Side-chain recognition between a minibinder and a bacterial crystallin-domain protein

The target was a bacterial protein containing a beta/gamma crystallin "Greek key" domain, and the sequence used may represent one domain of it. Its binding site lay across several strands and their adjoining loops, and the binder was a largely helical miniprotein of 72 residues.

Target sequence: MKSKTTAFAIGAALALGIGANANAGTHTMFPVTINDPAMFADGDVSFVHNTPDVVQILYCESQGTSARCVARNLGLLVRSCSTANPAHLAAIHSIGTDSYVRFSWNAAGQCTLVIVRNGSLTVPKA

Starting binder sequence: SSEYLKNAKVEPRNQNDVEASVQILPYIMEHDPEQFRAFLKALVEYLEKSDDPSFRERAAELREKYGEALAQ

A model of the two together, with the target as the first chain:
Amino acid sequence: MKSKTTAFAIGAALALGIGANANAGTHTMFPVTINDPAMFADGDVSFVHNTPDVVQILYCESQGTSARCVARNLGLLVRSCSTANPAHLAAIHSIGTDSYVRFSWNAAGQCTLVIVRNGSLTVPKA
Amino acid sequence: SSEYLKNAKVEPRNQNDVEASVQILPYIMEHDPEQFRAFLKALVEYLEKSDDPSFRERAAELREKYGEALAQ
Repeated sequence: MKSKTTAFAIGAALALGIGANANAGTHTMFPVTINDPAMFADGDVSFVHNTPDVVQILYCESQGTSARCVARNLGLLVRSCSTANPAHLAAIHSIGTDSYVRFSWNAAGQCTLVIVRNGSLTVPKA
Repeated sequence: SSEYLKNAKVEPRNQNDVEASVQILPYIMEHDPEQFRAFLKALVEYLEKSDDPSFRERAAELREKYGEALAQ
């Protein structure tokens, strides 16, 4: 009785360990990037939240029919854009904790492009 | 921690960037007082030098609101 229980427990642990280790896929780890010549900023929201610094910020805030996206890099540089464009708002409303977010601006501070990527590439490893 | 503060570049390009910078101040103040003071000082000094009178007005408002922190 005792030897069967020990053998079963050992076998079960090995099977679970092998299966658990086989489940990880690739993911991205993008900090806040601000590219002034190309007029965009981006990053992975979850990665930015978990960087060891307390400096980097990336978010979009929606008031329903308007929104603002904000990025702050490690150099304390802040870039932002605002929008009332329904296509931008649709992308912003899809942002979650594990999203990749990119926004572009013009000289007036209006958003010209908003990209939100949700999927396995942006989910942190468990 | 303080290494990136030595090379800080606080240069809002338009009113949206200014308002975004102001919006984040309370969150920075709560978590890192040294960073808050450095960021706030650099922001106010930049805004004061602007040819845009709305930037200079905003700088004056920030000095009034955060005067104790700026005196540090």

One part of the site was mostly nonpolar, formed by target V54, V55, I57, Y59, V70, L76 and V78, with R72 among them. It met binder Y4, A8, A20, I24, I28, D32, Q35 and F39. The other part was polar, with target R68, R79, S80 and S82 facing binder N16 and D17 in helix 2.

All structures and outcomes described here were computed, and none was confirmed by experiment. Each mutant was compared with its parent, the best design up to that point, and every substitution was in the binder.

Adding E11→Q + S21→M to the binder was predicted to make binding much weaker. Loop residue 11 kept its backbone hydrogen bond to target R79, and in helix 2 the methionine settled against target V78, which serine had only grazed. Elsewhere, binder K9 lost its backbone hydrogen bond to target G75, while binder D32 lost its contact and Q35 its hydrogen bond with target V54. The larger side chain may have levered the surfaces apart, although the two substitutions were not tested separately.

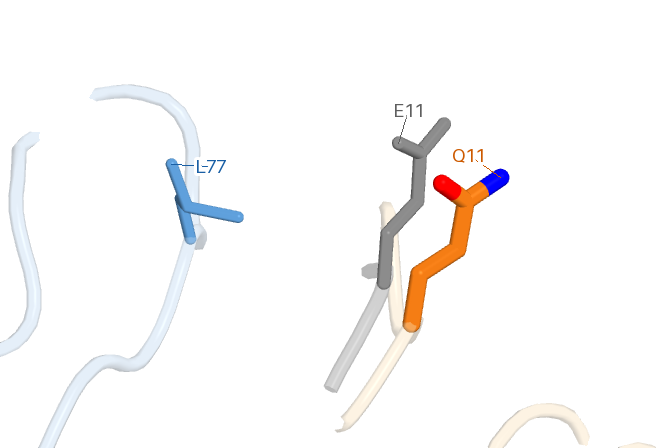
E11→Q beside target L77, with the old side chain in gray, the new one in orange and the target in blue. These views use one predicted model apiece and draw its polar contacts as dashes; only those that persist from model to model count as bonds in the text.

E19→D + H31→R was computed to be favorable for binding. In helix 2, glutamate 19 had hardly reached target R68, whereas aspartate formed a salt bridge with it. Position 31 went from no stable contact to a light touch on target V54. The salt bridge was the likelier source of the gain, perhaps because the shorter acid held its charge in a better place. Both substitutions passed into the new parent.

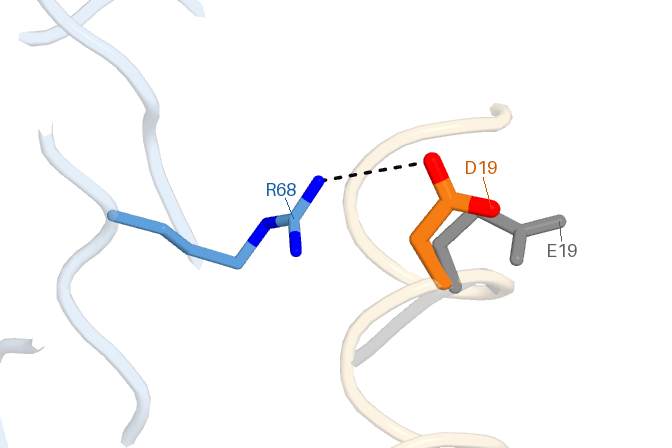
E19→D with target R68.

Put simply, Y4→W + Q23→F was expected to make the binder hold the target far less tightly. The tryptophan in helix 1 kept the contact with target V55 and added L76. Phenylalanine still lay against target Y59, but could not make the hydrogen bonds that glutamine had formed with target Y59 and E61. Leaving those polar groups without their partner plausibly cost more than the extra nonpolar contact returned.

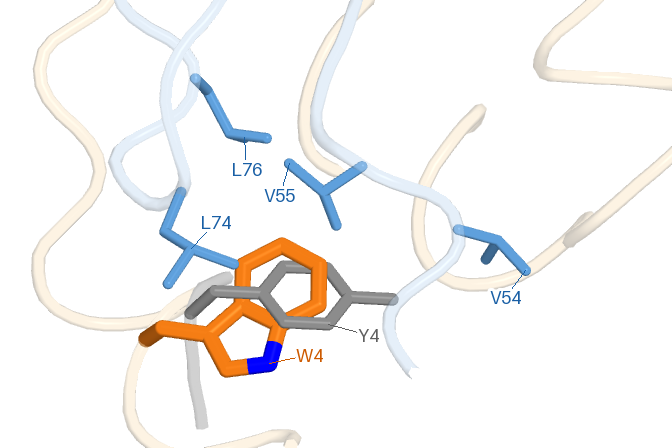
Y4→W among target V54, V55, L74 and L76.

Checked in silico, Y4→I + Q35→M looked like a step down in binding. Position 4 exchanged its contact with target V55 for one with L76. In helix 3, Q35 had rested on target V55 and hydrogen bonded to target R72 and the V54 backbone, whereas methionine met only L76. Binder I24 gained a contact with target R72, but this apparently did not make up for the losses.

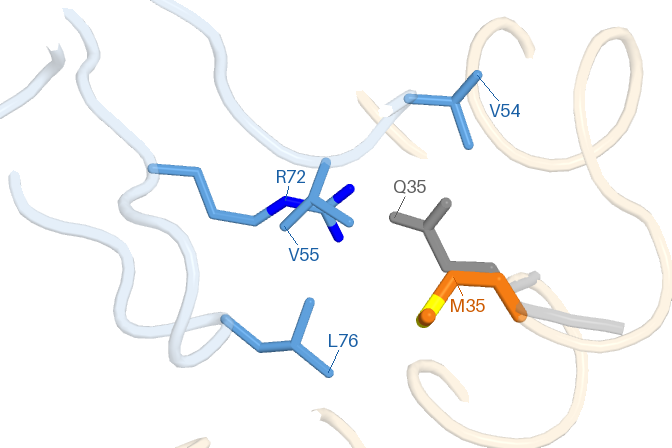
Q35→M with target V54, V55, R72 and L76.

The N7→I + I24→V mutant showed poorer predicted binding. Position 7 in helix 1 remained peripheral, brushing target L74 as well as G75, and valine 24 still met target I57 and Y59. The clearer changes were indirect: binder Y4 and A8 came away from target V55 and L76, respectively, while binder Q35 picked up L76. This suggested that helix 1 was less well seated, though either substitution could have been responsible.

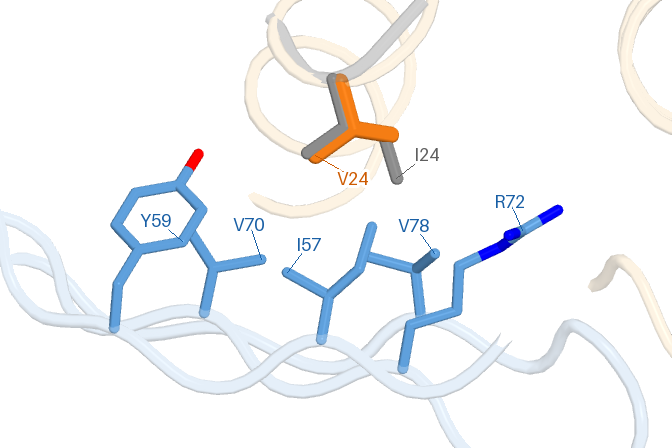
I24→V with target I57, Y59, V70, R72 and V78.

In the E11→R + D17→Q mutant, modelled engagement with the target faded. D17 had formed a salt bridge with target R79 and hydrogen bonds with both the side chain and backbone of target S80. Glutamine stayed against R79 and hydrogen bonded to it, but lost the charge pairing and the bonds to S80. Arginine 11 kept its backbone hydrogen bond while placing a positive charge near target R79. Both substitutions probably made the binder a poorer electrostatic match.

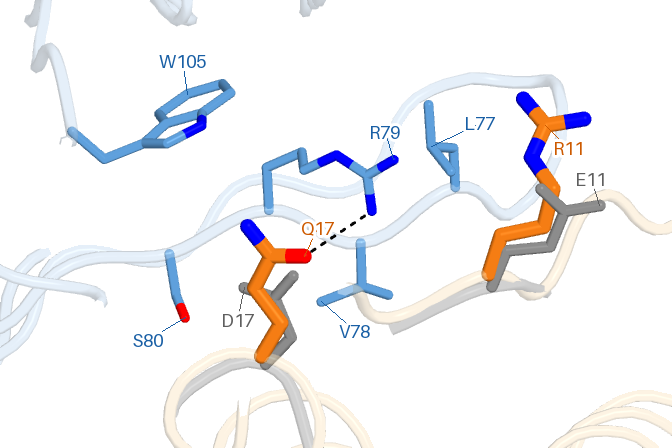
D17→Q + E11→R with target L77, V78, R79, S80 and W105.

Introducing S21→D + Q35→H was predicted to weaken binding greatly. The mutant could not be placed reliably on the target, so its contacts offered no explanation. Judging from the parent, aspartate would have brought a charge beside the nonpolar target V78, and the rigid histidine ring may have been unable to reproduce the hydrogen bonds of glutamine with target V54 and R72.

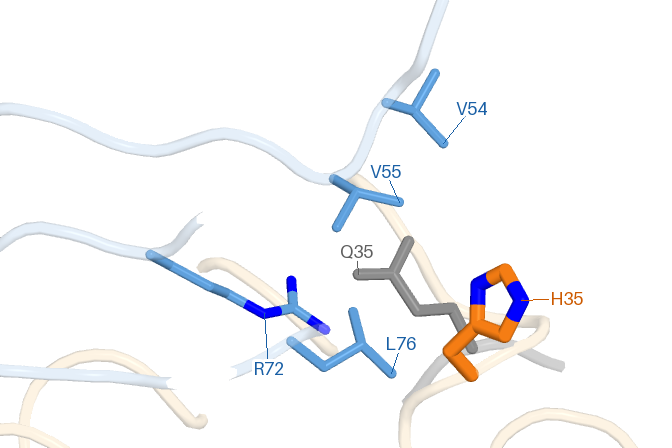
Q35→H with target V54, V55, R72 and L76.

D17→Y was computed to be strongly unfavorable for binding. No dependable bound arrangement emerged. A bulky, neutral ring had replaced a compact carboxylate, presumably removing the salt bridge to target R79 and obstructing the close approach to target S80.

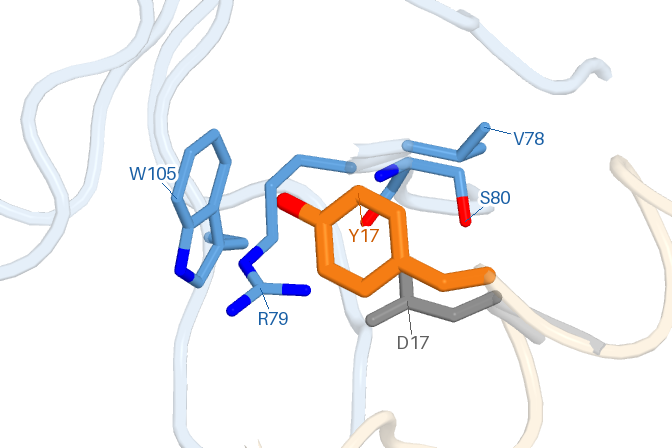
D17→Y, overlaid on the parent's pose, with target V78, R79, S80 and W105.

In short, D17→E was expected to loosen the binder's grip severely. Glutamate preserved the negative charge and added only a methylene group, yet the binding mode became uncertain. Charge alone therefore seemed insufficient here, and pairing with target R79 while hydrogen bonding to target S80 probably depended on the exact reach of aspartate.

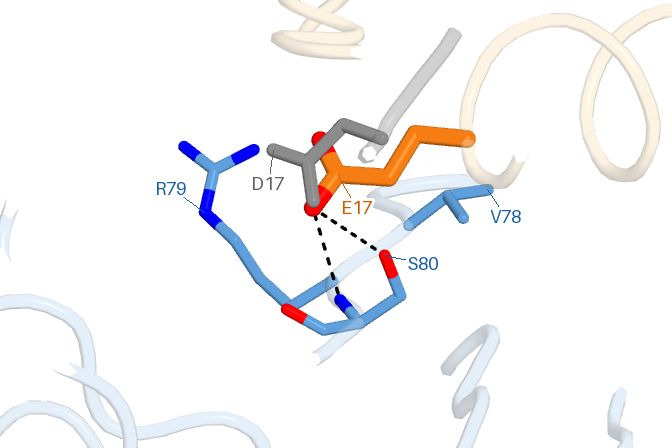
D17→E with target V78, R79 and S80.

Examined computationally, A8→L looked like a setback for binding. Alanine in this loop already rested against target L76, and leucine met the same residue without finding another partner. The contacts did not explain the decline, although the space may simply have suited a small side chain.

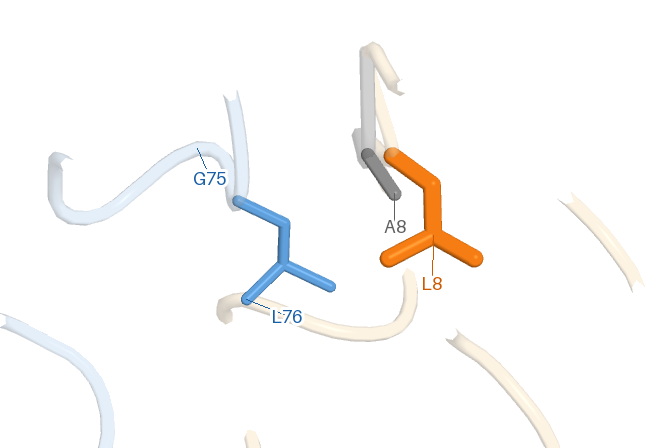
A8→L beside target G75 and L76.

The N16→T mutant showed much poorer binding in the model. Asparagine had hydrogen bonded to target R68, S80 and S82 and lain against C81. Threonine touched R68 and S80 but hydrogen bonded only to R68, and the binder shifted. Binder D17 and D19 lost their salt bridges, and D17 its backbone hydrogen bond to target S80. New interactions, including a salt bridge from binder E11 to target R79 and a hydrogen bond from binder N14 to target S80, seemed a poor replacement for that network.

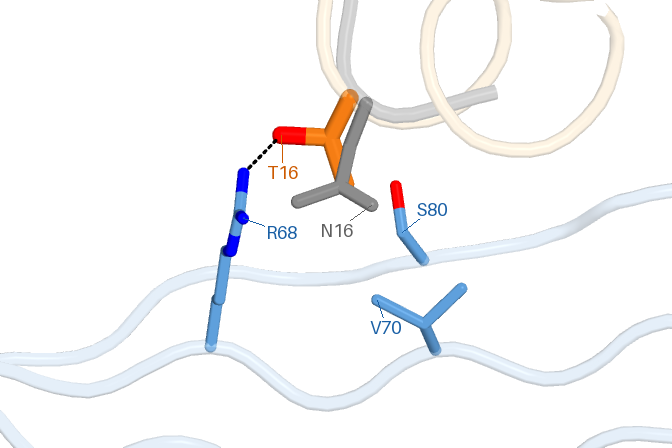
N16→T, with the parent overlaid on the mutant's pose, beside target R68, V70 and S80.

With Y27→W + I28→V, predicted engagement with the target intensified. Tyrosine 27 in helix 2 had made no consistent contact, whereas tryptophan lay across target V54 and I57. Valine 28 only skimmed target R72, against which isoleucine had rested. Covering nonpolar surface with the broad indole ring was the more evident benefit, although the smaller neighbor may also have helped. This double mutant became the parent.

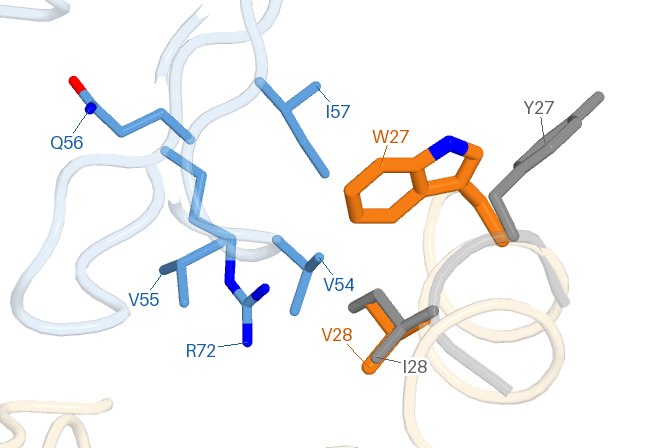
Y27→W + I28→V with target V54, V55, Q56, I57 and R72.

Adding D17→L to this parent was predicted to make binding far weaker. The model found no trustworthy placement for the binder. Leucine resembles aspartate in its branching, but its side chain offered neither a charge for target R79 nor hydrogen bonds for target S80, suggesting that shape alone was also insufficient.

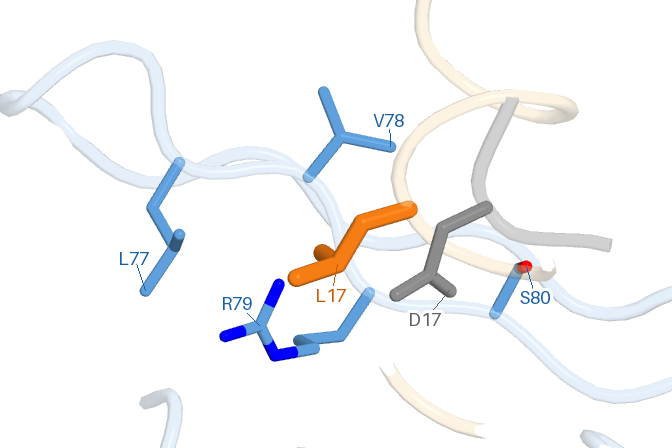
D17→L, overlaid on the parent's pose, with target L77, V78, R79 and S80.

Q35→A was highly unfavorable for computed binding. Alanine kept no stable contact with the target, giving up the hydrogen bonds to R72 and the V54 backbone along with the packing against V55. Binder W27 also moved from target I57 to Y59. Because this substitution was made alone, it gave the clearest evidence that the glutamine anchored helix 3 to the site.

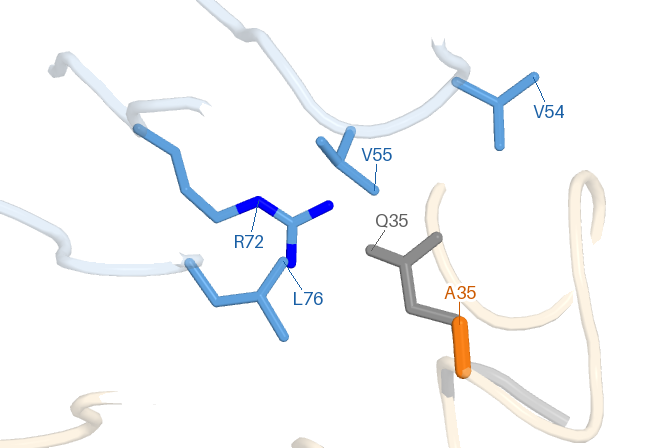
Q35→A with target V54, V55, R72 and L76.

Put plainly, S21→Q + Q35→L was expected to make the binder adhere much less tightly. The complex was too uncertain for its contacts to be read. Leucine could not have supplied the side-chain hydrogen bonds of Q35, and a longer residue at 21 might have crowded target V78. The share of each substitution remained unresolved.

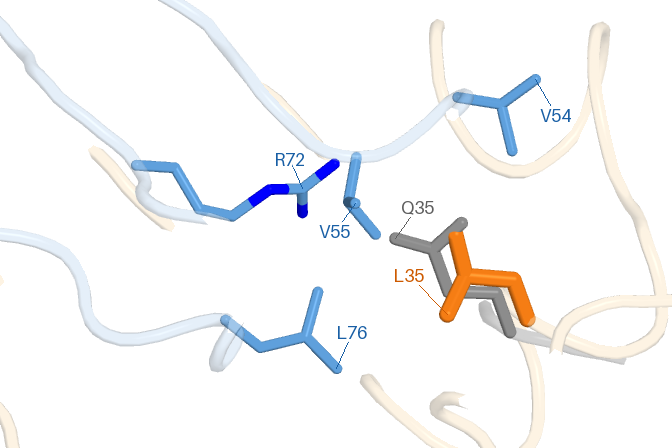
Q35→L with target V54, V55, R72 and L76.

Tested in silico, R13→A looked like a step up in binding. In the parent, this loop arginine lay against target R79, bringing like charges together, and the salt bridge it had made with target D36 in the starting design was already absent. Alanine made only glancing contact with R79. Relief of repulsion was the probable benefit, and the mutant became the parent.

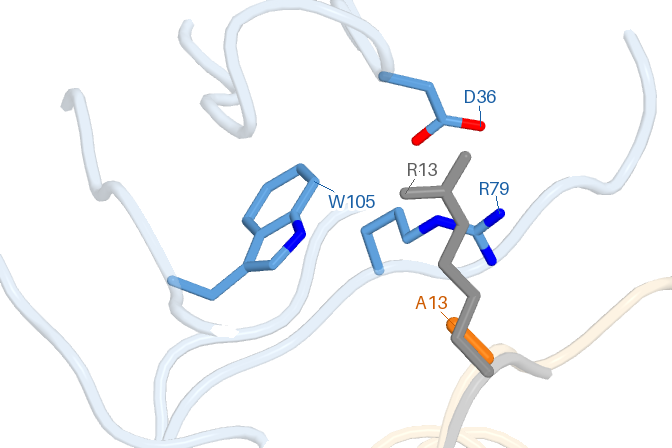
R13→A with target D36, R79 and W105.

The N16→A + V28→L mutant showed far poorer predicted binding. Alanine kept the backbone hydrogen bond to target S80 and touched target G109, but lost the side-chain bonds to target R68, S80 and S82. Leucine 28, like valine, scarcely met target R72. Binder D19 also lost its salt bridge, and binder W27 left target V54 and I57. Removal of the asparagine was a likely cause, given the threonine result, though leucine may have disturbed the adjacent tryptophan.

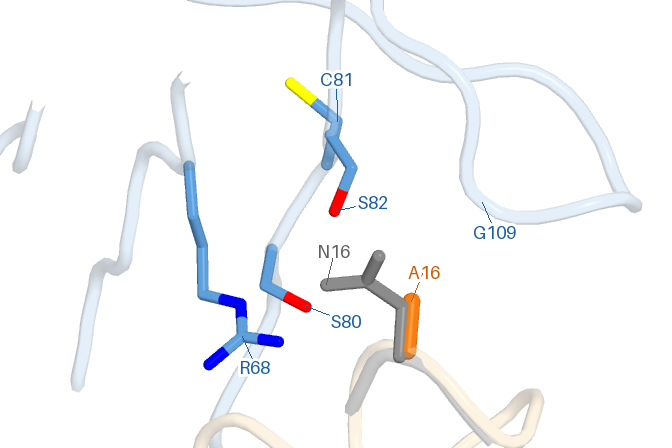
N16→A with target R68, S80, C81, S82 and G109.

In the A20→V mutant, computed engagement with the target diminished. Alanine had sat against target V70, and valine reached target R68, V78 and S80 as well. However, binder D19 lost its salt bridge to target R68, binder N16 its contact with target C81, and binder N14 its hydrogen bond to the backbone of target A107. The added bulk appeared to gain contact at the expense of the surrounding polar network.

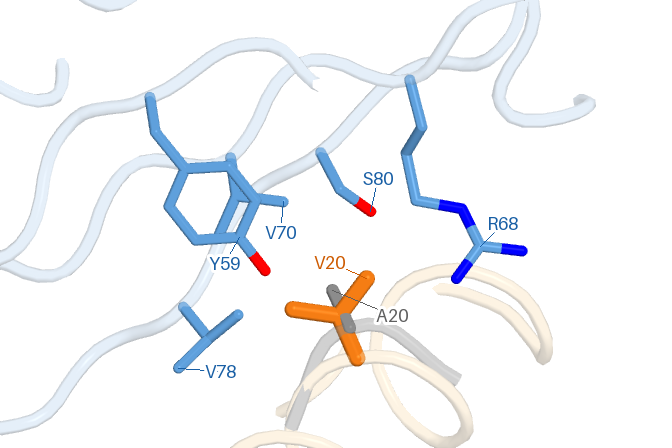
A20→V with target Y59, R68, V70, V78 and S80.

The best design overall carried R13→A + E19→D + Y27→W + I28→V + H31→R. It was predicted to bind far better than the starting design, and its interface was modelled with confidence.

Final binder sequence: SSEYLKNAKVEPANQNDVDASVQILPWVMERDPEQFRAFLKALVEYLEKSDDPSFRERAAELREKYGEALAQ

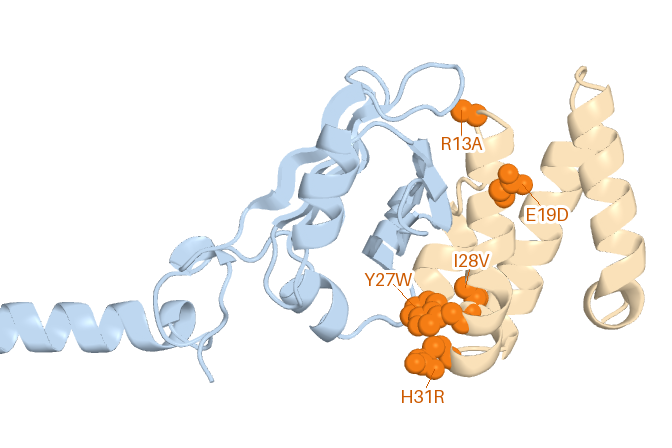
The whole final complex, with the target in pale blue, the binder in pale orange and the side chains that differ from the start as orange spheres.

On the polar side of the site, the predictions favored short, precisely placed binder side chains: asparagine at 16 for target R68, S80 and S82, and aspartate at 17 for target R79 and S80. They also favored alanine over arginine at 13, and aspartate at 19 opposite target R68, although that was tested only together with arginine at 31. On the nonpolar side, they favored glutamine at 35 to bond with target R72 and the V54 backbone, and tryptophan at 27, accompanied by valine at 28, to cover target V54 and I57. Binder Y4, Q23, I24 and F39 and the backbone hydrogen bonds of K9 and E11 supported these anchors, though their individual contributions were not isolated.

The predictions disfavored replacing binder N16, D17 or Q35, even with similar residues, enlarging the alanines at 8 and 20, and placing positive charge near target R79. Serine appeared the safest choice at 21, though it was never changed alone. Extra bulk seemed useful where it reached uncovered nonpolar surface, and costly where it displaced an existing hydrogen bond or salt bridge.